# Varying an antibody Fv against an Achromobacter RNA-binding protein

The target is an RNA-binding protein from Achromobacter.

Target sequence (residues cited without a prefix): MAALLINQVEDTTSDEEVRAFLVKYGFPAPDGVKRVPSEGDRPAVLVTFDGVTEPELQALLPRIHQMFWKNHTISALVMRAPIE

Starting Fv (heavy chain H: and light chain L:, each numbered sequentially): VH: QVQLVQSGAEVKKPGSSVKVSCKASGGSFSTSNINWVRQAPGQGLEWMGGIWVLISKTNYAQKFQGRVTITADKSTSTAYMELSSLRSEDTAVYYCAREEILGPGSPQVMAVWGQGTTVTVSS VL: QSVLTQPPSASGTPGQRVTISCSGSSSNKSIFTFNWYQQLPGTAPKLLIYDDNKRPSGVPDRFSGSKSGTSASLAISGLQSEDEADYYCAALDTSLAAWVFGGGIKLTVL

In silico complex, binder last:
Amino acid sequence: MAALLINQVEDTTSDEEVRAFLVKYGFPAPDGVKRVPSEGDRPAVLVTFDGVTEPELQALLPRIHQMFWKNHTISALVMRAPIE
Amino acid sequence: QVQLVQSGAEVKKPGSSVKVSCKASGGSFSTSNINWVRQAPGQGLEWMGGIWVLISKTNYAQKFQGRVTITADKSTSTAYMELSSLRSEDTAVYYCAREEILGPGSPQVMAVWGQGTTVTVSS
Amino acid sequence: QSVLTQPPSASGTPGQRVTISCSGSSSNKSIFTFNWYQQLPGTAPKLLIYDDNKRPSGVPDRFSGSKSGTSASLAISGLQSEDEADYYCAALDTSLAAWVFGGGIKLTVL
Repeated sequence: MAALLINQVEDTTSDEEVRAFLVKYGFPAPDGVKRVPSEGDRPAVLVTFDGVTEPELQALLPRIHQMFWKNHTISALVMRAPIE
Repeated sequence: QVQLVQSGAEVKKPGSSVKVSCKASGGSFSTSNINWVRQAPGQGLEWMGGIWVLISKTNYAQKFQGRVTITADKSTSTAYMELSSLRSEDTAVYYCAREEILGPGSPQVMAVWGQGTTVTVSS
Repeated sequence: QSVLTQPPSASGTPGQRVTISCSGSSSNKSIFTFNWYQQLPGTAPKLLIYDDNKRPSGVPDRFSGSKSGTSASLAISGLQSEDEADYYCAALDTSLAAWVFGGGIKLTVL
């Protein structure tokens, strides 16, 4: 399972706002959005996509990487989804 | 230059199925999003569904769920829309449309359209 | 059900400025940007405006788009007889990941 870690997403930004942003820029609808525990000024979200491989998600990454969104230049990284 | 060329007109009987093809040339097909939009005679545009080609994921309008199947073949750069259990109300022109990003930071938009395929459903 | 409403027709005379409206629902928070299409009789839709107010290459600057809240407008200045067509607003509903069209408006040039 692949996940997208998006940095610089303030805690006041809702899960629905994150989903809407990704869909607007050509991602499929996310299956999950979770806050990543952080210290201080590094708020981030983890977004999961069922049935999407890491290479596939990597190919979509340029659509949002380094974009200015909601007062921040965001960065995004593809990673393995955490096992629960 | 991106172009979409669709298969030719079809005449079908009620209860049958139709499969329309949409062949892309130019641009990258594998990373594109392809949508299907229909227009009944004298009526407006109606979105049917679309496909994220890269990941073979589909999304369908609720009205067509269970009757429409959208697929893509990366090796031939061709998308397909199949509509089953045809009724006279399905008589329409069927368009494929490709989403593009037309400028930096711009959202996706259906910018490139096929010429349309007329499907007539009559007994 | 359509979430975008357009009047069925509009008219103008050559040289006038005409404004075509598109109304979204104030309760639908999943629609953020509007696109506009021109459809000449017997042809596929042509993208006229994207991202609320931007023109693709080759679209004359007498076509302009704007957005106010949940509503969008297309303005055509210097109206010409070849502008007689159907015009559709469109938006991506981000909660459904689905495209939505207005009902279309027939513009007649008199």

All structures and binding outcomes here are computed predictions, not measurements.

## Trial 1: L:T33Y

L:T33, in CDR-L1, only grazes K24 on a target helix. With L:T33Y, the predicted complex is about as tight as before, so the starting design remains the parent sequence, on which the next mutation is made.

The tyrosine rests against K24 and L:D51 gains a salt bridge to that lysine, while H:L54 loses contact with E56. The gains and the loss may offset each other.

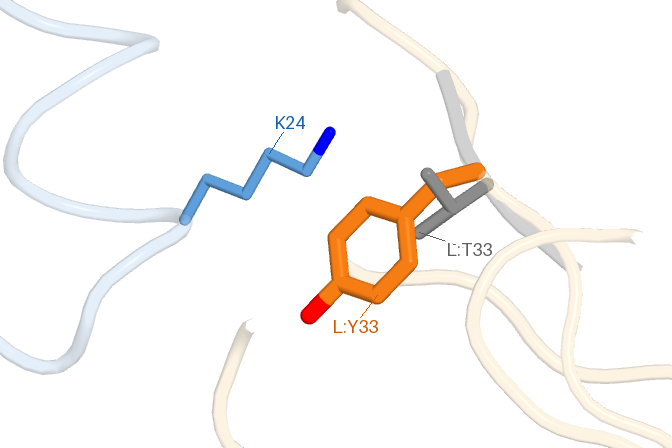
L:T33Y beside target K24, with the old side chain in gray, the new one in orange and target residues in blue. Dashes in these pictures mark polar contacts in a single prediction; some don't hold up in repeat predictions, and the text doesn't count them.

## Trial 2: L:T94L

L:T94, in CDR-L3, lies against the helical residues A20, V23 and K24. The modelled interaction is undisturbed by L:T94L, and threonine stays.

Leucine touches the same three residues, which suggests that its extra hydrophobic bulk finds little more to cover.

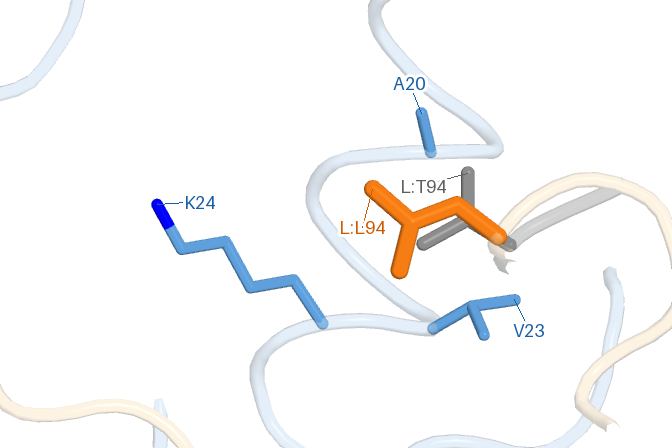
L:T94L with target A20, V23 and K24.

## Trial 3: L:A97F

L:A97, also in CDR-L3, makes only glancing contact with V23. The predicted effect of L:A97F on binding is unfavorable, and the mutation is dropped.

The variant cannot be placed reliably on the target, so its contacts are unknown. A phenyl ring may be too large for the space around this alanine.

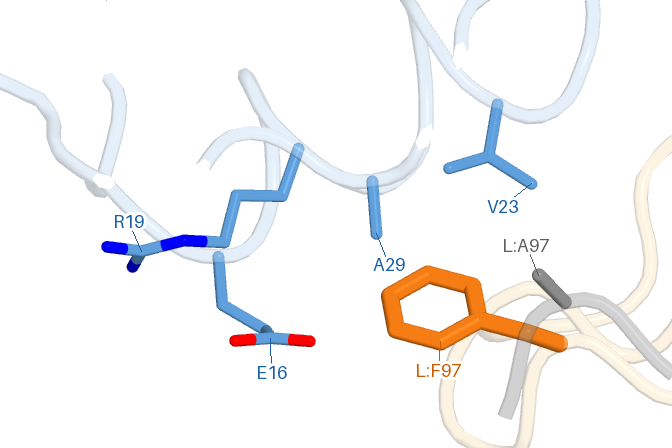
L:A97F with target E16, R19, V23 and A29.

## Trial 4: H:G105R/H:P107R/L:L92V

In CDR-H3, the H:G105 backbone hydrogen-bonds to Y25, and H:P107 rests on K24 and Y25. In CDR-L3, L:L92 touches V23. The complex bearing all three mutations is predicted to be far looser, and the parent sequence is kept.

No dependable binding geometry emerges. Two arginines near K24 could bring crowding and charge repulsion, and valine may fall short of V23, but these effects cannot be separated.

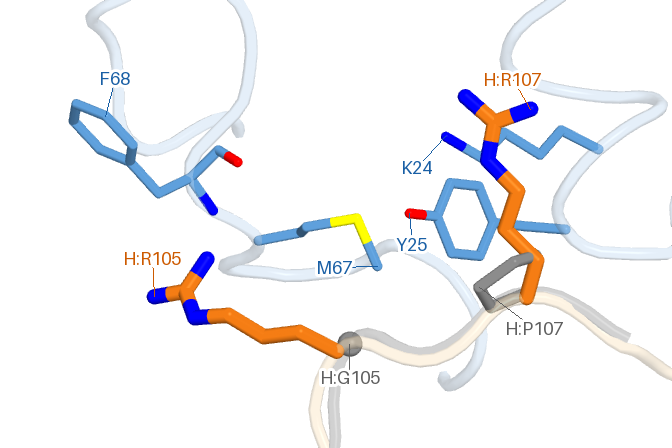
H:G105R/H:P107R laid onto the parent's pose, with target K24, Y25, M67 and F68.

## Trial 5: H:L54V

H:L54, in CDR-H2, leans on E56 and L60 in another target helix. H:L54V reinforces the predicted interaction, and this variant becomes the parent sequence.

Valine keeps the L60 contact and gives up E56, while H:N33 gains a hydrogen bond to R63. The shorter side chain may let the neighboring loops settle more comfortably against the helix.

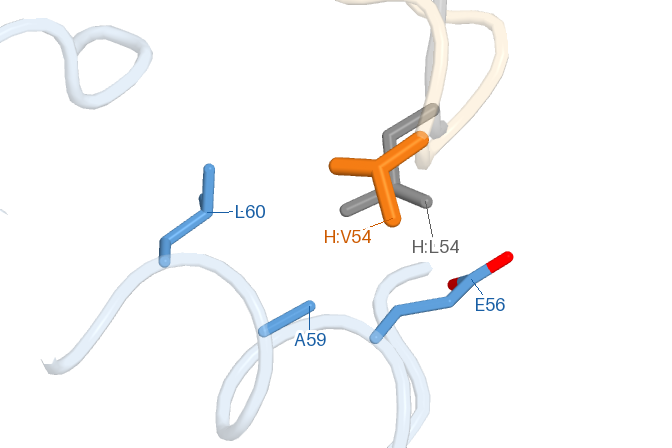
H:L54V with target E56, A59 and L60.

## Trial 6: L:L92Y

L:L92 makes a hydrophobic contact with V23. The computed effect of L:L92Y on binding is strongly unfavorable, so leucine is retained.

There is no trustworthy pose from which to read new contacts. One plausible explanation is that the space beside V23 fits leucine but cannot take a longer, rigid ring with a polar tip.

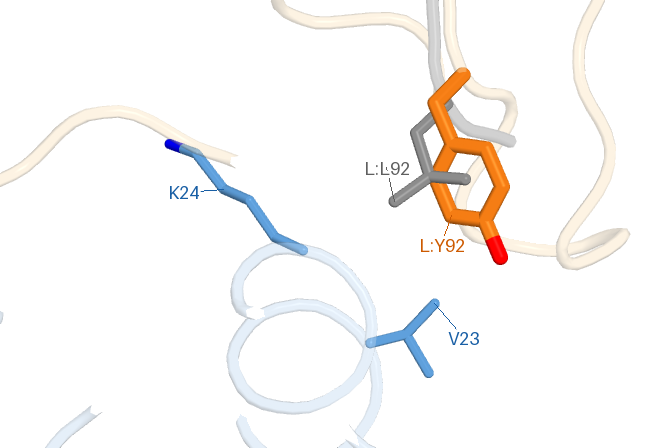
L:L92Y with target V23 and K24.

## Trial 7: L:D51E

L:D51, in CDR-L2, has no lasting contact with the target. The complex bearing L:D51E is expected to be about as tight as the parent's, and aspartate stays.

Glutamate carries the same charge one methylene farther out but also finds no stable partner, which probably explains the lack of change.

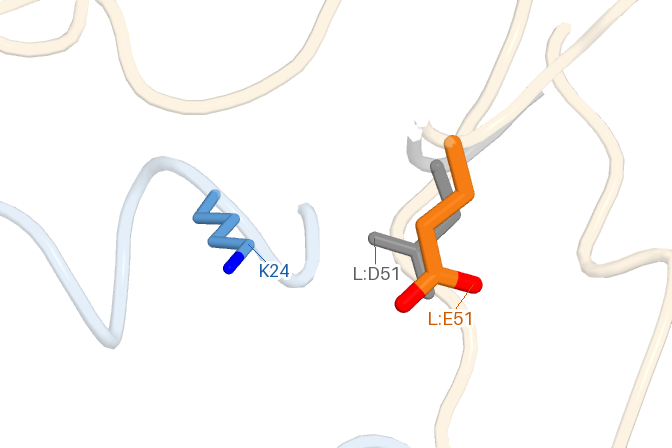
L:D51E with target K24.

## Trial 8: H:I55T

H:I55, in CDR-H2, sits against the loop residues P28 and V52 and the helical E56. With H:I55T, the modelled interaction is greatly reinforced, and the mutation joins H:L54V in the parent sequence.

Threonine keeps only the V52 contact, but nearby H:K57 now touches V52 and hydrogen-bonds to the D50 backbone. A smaller, more polar residue may be easier to accommodate beside E56 and may let H:K57 move in. A mutation's benefit can lie with its neighbors.

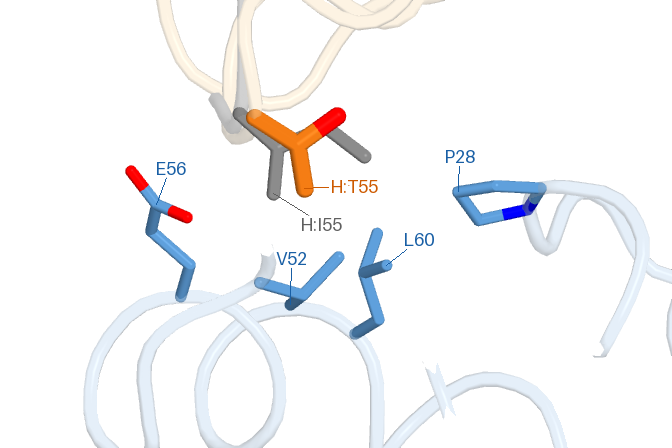
H:I55T with target P28, V52, E56 and L60.

## Trial 9: H:G105I

H:G105 holds Y25 through a backbone hydrogen bond. The prediction rates H:G105I as unfavorable for binding, and glycine is kept.

The hydrogen bond survives, so the contacts do not explain the loss. A beta-branched residue may strain a loop shape that glycine adopts easily.

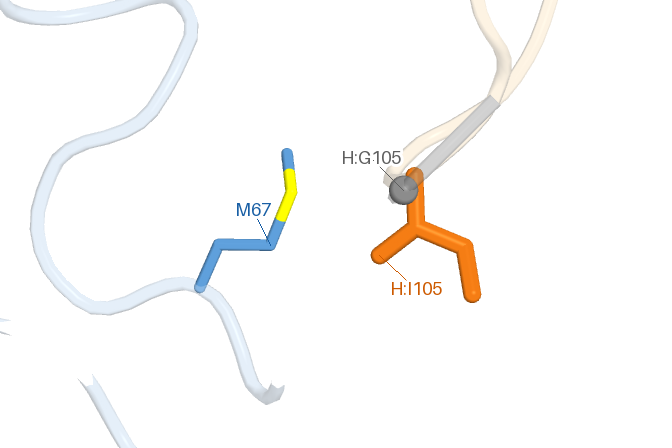
H:G105I with target M67.

## Trial 10: L:T33D

In the current parent, L:T33 hydrogen-bonds to K24. The complex bearing L:T33D is predicted to be essentially no tighter or looser, and the mutation is not carried forward.

Aspartate lies against K24 and forms a salt bridge with it. This trades one polar interaction for another, and the cost of stripping water from the charges may cancel any gain.

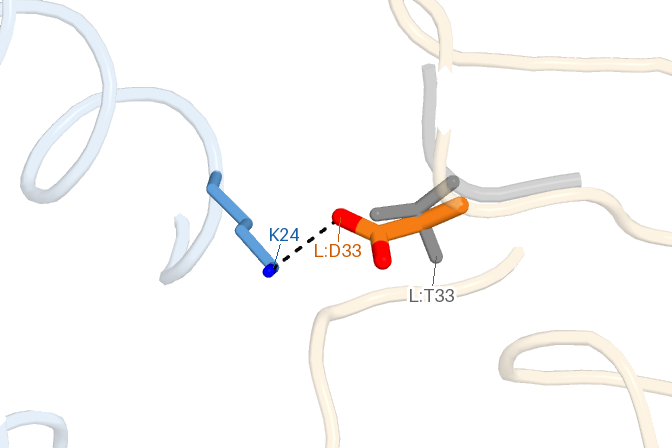
L:T33D with target K24.

## Trial 11: H:Q108R

H:Q108, in CDR-H3, shares a backbone-to-backbone hydrogen bond with K24 and lies over Y25 and G26. H:Q108R leaves the computed strength of the interaction about the same, so the parent sequence stands.

Arginine keeps the backbone bond and the G26 contact, adds a hydrogen bond to the V23 backbone, and touches K24 in place of Y25. Meanwhile, H:N33 loses a hydrogen bond to the G26 backbone. The exchange appears to be roughly even.

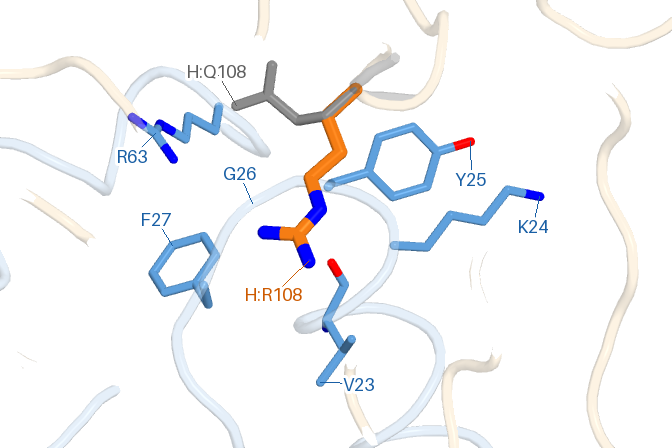
H:Q108R with target V23 through F27 and R63.

## Trial 12: H:K57R/H:G105I/H:Q108D

H:K57, in CDR-H2, touches P28 and V52 and bonds to the D50 backbone. H:G105 bonds to Y25, and H:Q108 runs along K24, Y25 and G26. The combined effect of the three mutations on binding is predicted to be strongly unfavorable, and none is kept.

H:R57 retains P28, bonds to the A29 backbone and forms a salt bridge with D31. H:D108 gains a salt bridge with R63, but neither it nor H:I105 holds Y25. Losing Y25, D50 and V52 contacts may outweigh the new charge pairs. H:G105I is unfavorable alone and probably contributes.

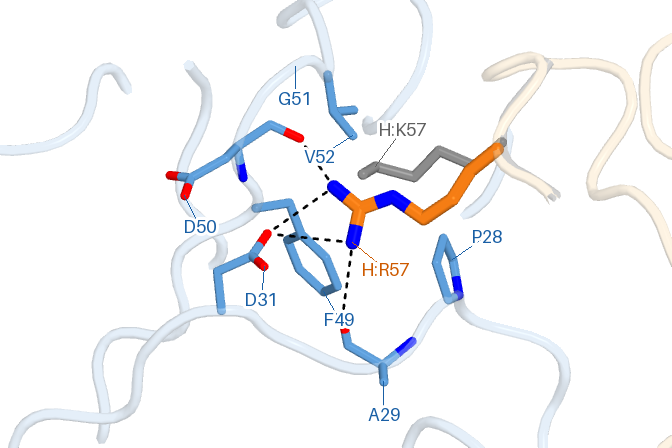
H:K57R with target P28, A29, D31 and F49 through V52.

## Trial 13: H:N33Q

H:N33, in CDR-H1, hydrogen-bonds to both the G26 backbone and R63. The modelled complex with H:N33Q is looser than the parent's, so asparagine remains.

Glutamine keeps the R63 bond and touches G26, but no longer bonds to its backbone. The extra methylene probably puts the amide out of position to serve both partners.

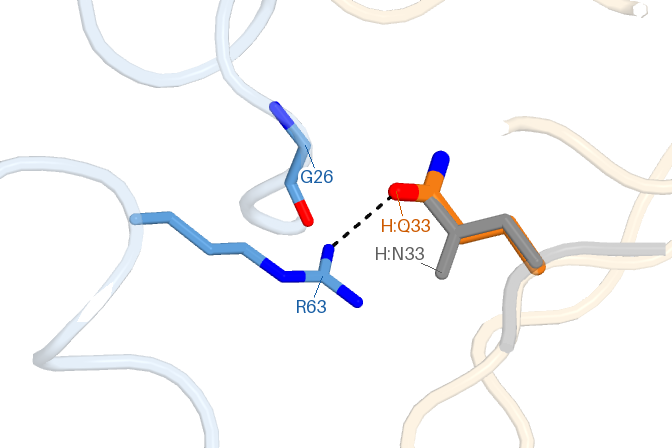
H:N33Q with target G26 and R63.

## Trial 14: H:P107D

The H:P107 ring nestles against K24 and Y25. H:P107D severely undermines the predicted interaction and is discarded.

Aspartate still touches K24, though without a salt bridge, and loses Y25. Proline likely supplies both a nonpolar surface and a constraint on the shape of CDR-H3, and aspartate replaces neither.

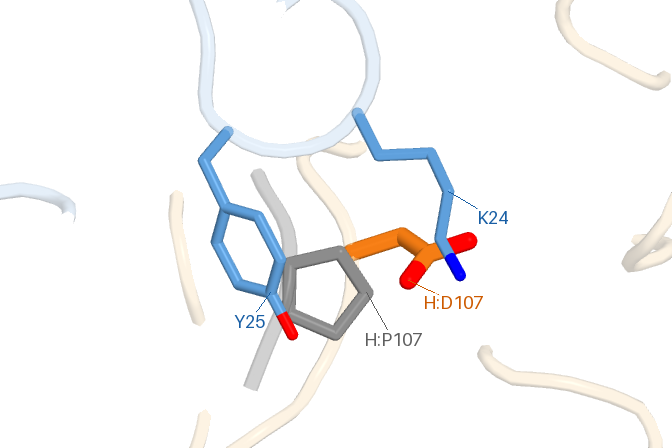
H:P107D with target K24 and Y25.

## Trial 15: H:Q108M

H:Q108 bonds to K24 through the backbone and covers Y25 and G26. The computed effect of H:Q108M on binding is favorable, and the parent sequence now carries H:L54V/H:I55T/H:Q108M.

Methionine has the same partners, so contacts alone do not account for the gain. Similar in size to glutamine but less polar, it may be easier to bury against Y25 than either an amide or the charged arginine tried earlier.

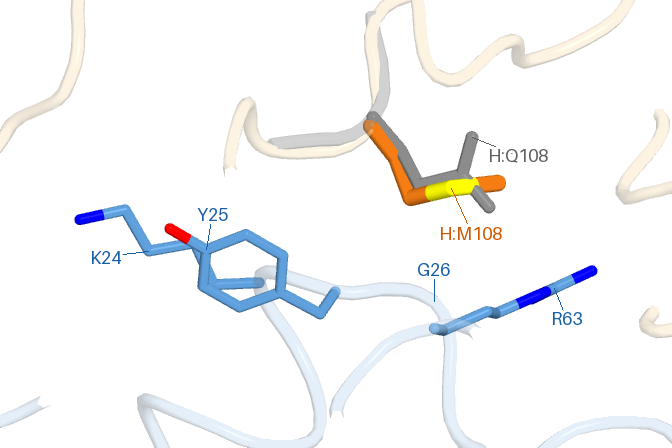
H:Q108M with target K24, Y25, G26 and R63.

## Trial 16: H:W52M/H:M108R/L:L92W

H:W52, in CDR-H2, hydrogen-bonds to the backbone of G26 and F27 and presses on F27 and P28. H:M108 lines K24 through G26, and L:L92 meets V23. With these three mutations, the complex is expected to be far looser, and the parent sequence is unchanged.

The variant's position on the target is too uncertain to interpret. L:L92W is a suspect, given how tyrosine fares there, and H:M108R removes a helpful methionine, but this trial isolates neither.

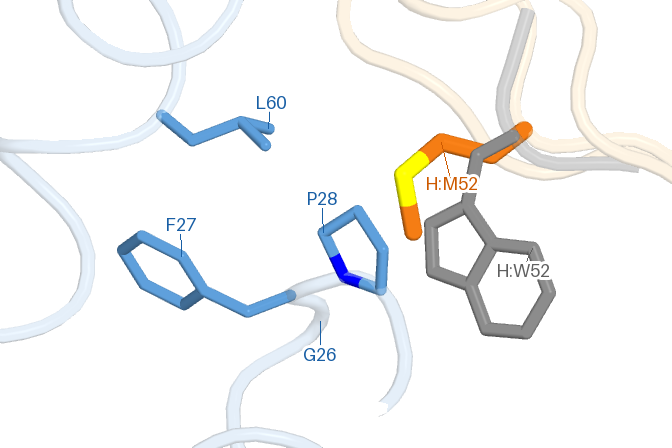
H:W52M with target G26, F27, P28 and L60.

## Trial 17: H:W52I/L:F32D/L:T94H

H:W52 engages the target loop from G26 to P28. L:F32, in CDR-L1, has no consistent partner, and L:T94 now touches A20 and V23. Together, the mutations reinforce the modelled interaction, and all three enter the parent sequence.

H:I52 gives up the tryptophan's hydrogen bonds but touches L60 as well as F27 and P28. L:D32 forms a salt bridge with K24, and L:H94 touches only A20. Elsewhere, H:V54 reaches A59, H:K57 reaches G51 and H:I101 reaches Y25, while H:T55 eases off V52 and H:M108 off G26. Broader hydrophobic contact and the new charge pair may both help, but no single mutation can be credited.

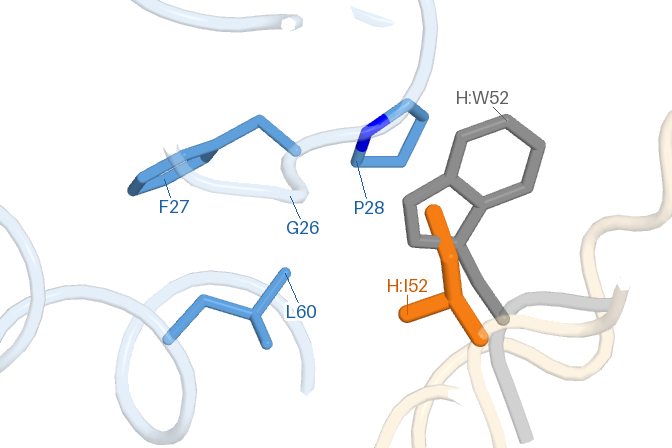
H:W52I with target G26, F27, P28 and L60.

## Trial 18: H:T55N

H:T55 now only brushes P28, V52, E56 and L60. The prediction rates H:T55N as strongly unfavorable for binding, and threonine is retained.

Asparagine settles against V52 and L:H94 gains contact with K24, but H:I52 loses F27 and L60, and H:V54 loses A59. Since threonine also outperforms isoleucine, its compact shape and modest polarity may be what lets the rest of CDR-H2 sit well.

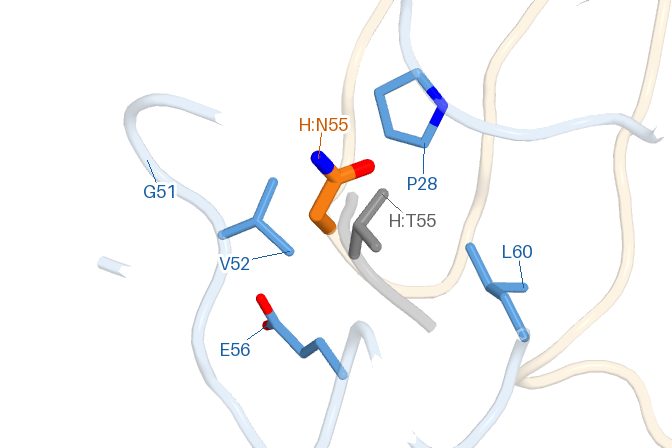
H:T55N with target P28, G51, V52, E56 and L60.

## What this target wants from a binder

The best design of the series is the trial 17 variant, carrying H:W52I/H:L54V/H:I55T/H:Q108M/L:F32D/L:T94H. It is predicted to bind far better than the starting Fv, and its interface is modelled with confidence.

Final sequence: VH: QVQLVQSGAEVKKPGSSVKVSCKASGGSFSTSNINWVRQAPGQGLEWMGGIIVVTSKTNYAQKFQGRVTITADKSTSTAYMELSSLRSEDTAVYYCAREEILGPGSPMVMAVWGQGTTVTVSS VL: QSVLTQPPSASGTPGQRVTISCSGSSSNKSIDTFNWYQQLPGTAPKLLIYDDNKRPSGVPDRFSGSKSGTSASLAISGLQSEDEADYYCAALDHSLAAWVFGGGIKLTVL

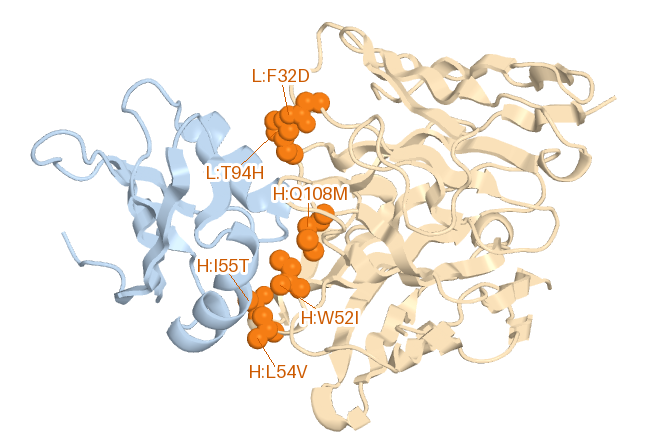
The whole final complex, with the target in pale blue, the binder in pale orange and side chains that differ from the start as orange spheres.

Along V23, K24 and Y25, the predictions favor a closely fitted, largely nonpolar surface: proline at H:107, methionine at H:108 and leucine at L:92, with H:I101 also covering Y25. Backbone hydrogen bonds tie H:G105 and H:S106 to Y25, and H:M108 to K24. Aspartate at L:32 pairs with K24, although its benefit is seen only in combination.

Around F27, P28, V52 and L60, they favor compact CDR-H2 side chains: valine at H:54, threonine at H:55 and, as part of a combination, isoleucine at H:52. Lysine at H:57 reaches the D50 backbone. The short amide of H:N33 links G26 to R63, which also bonds to the H:T31 backbone.

The predictions disfavor aromatic bulk at L:92 and L:97, isoleucine at H:105, aspartate at H:107, a longer amide at H:33 and asparagine at H:55. They are indifferent to the single mutations tried at L:33, L:51 and L:94. Overall, they favor side chains that fit and preserve their neighbors' contacts over those that merely add bulk or a salt bridge.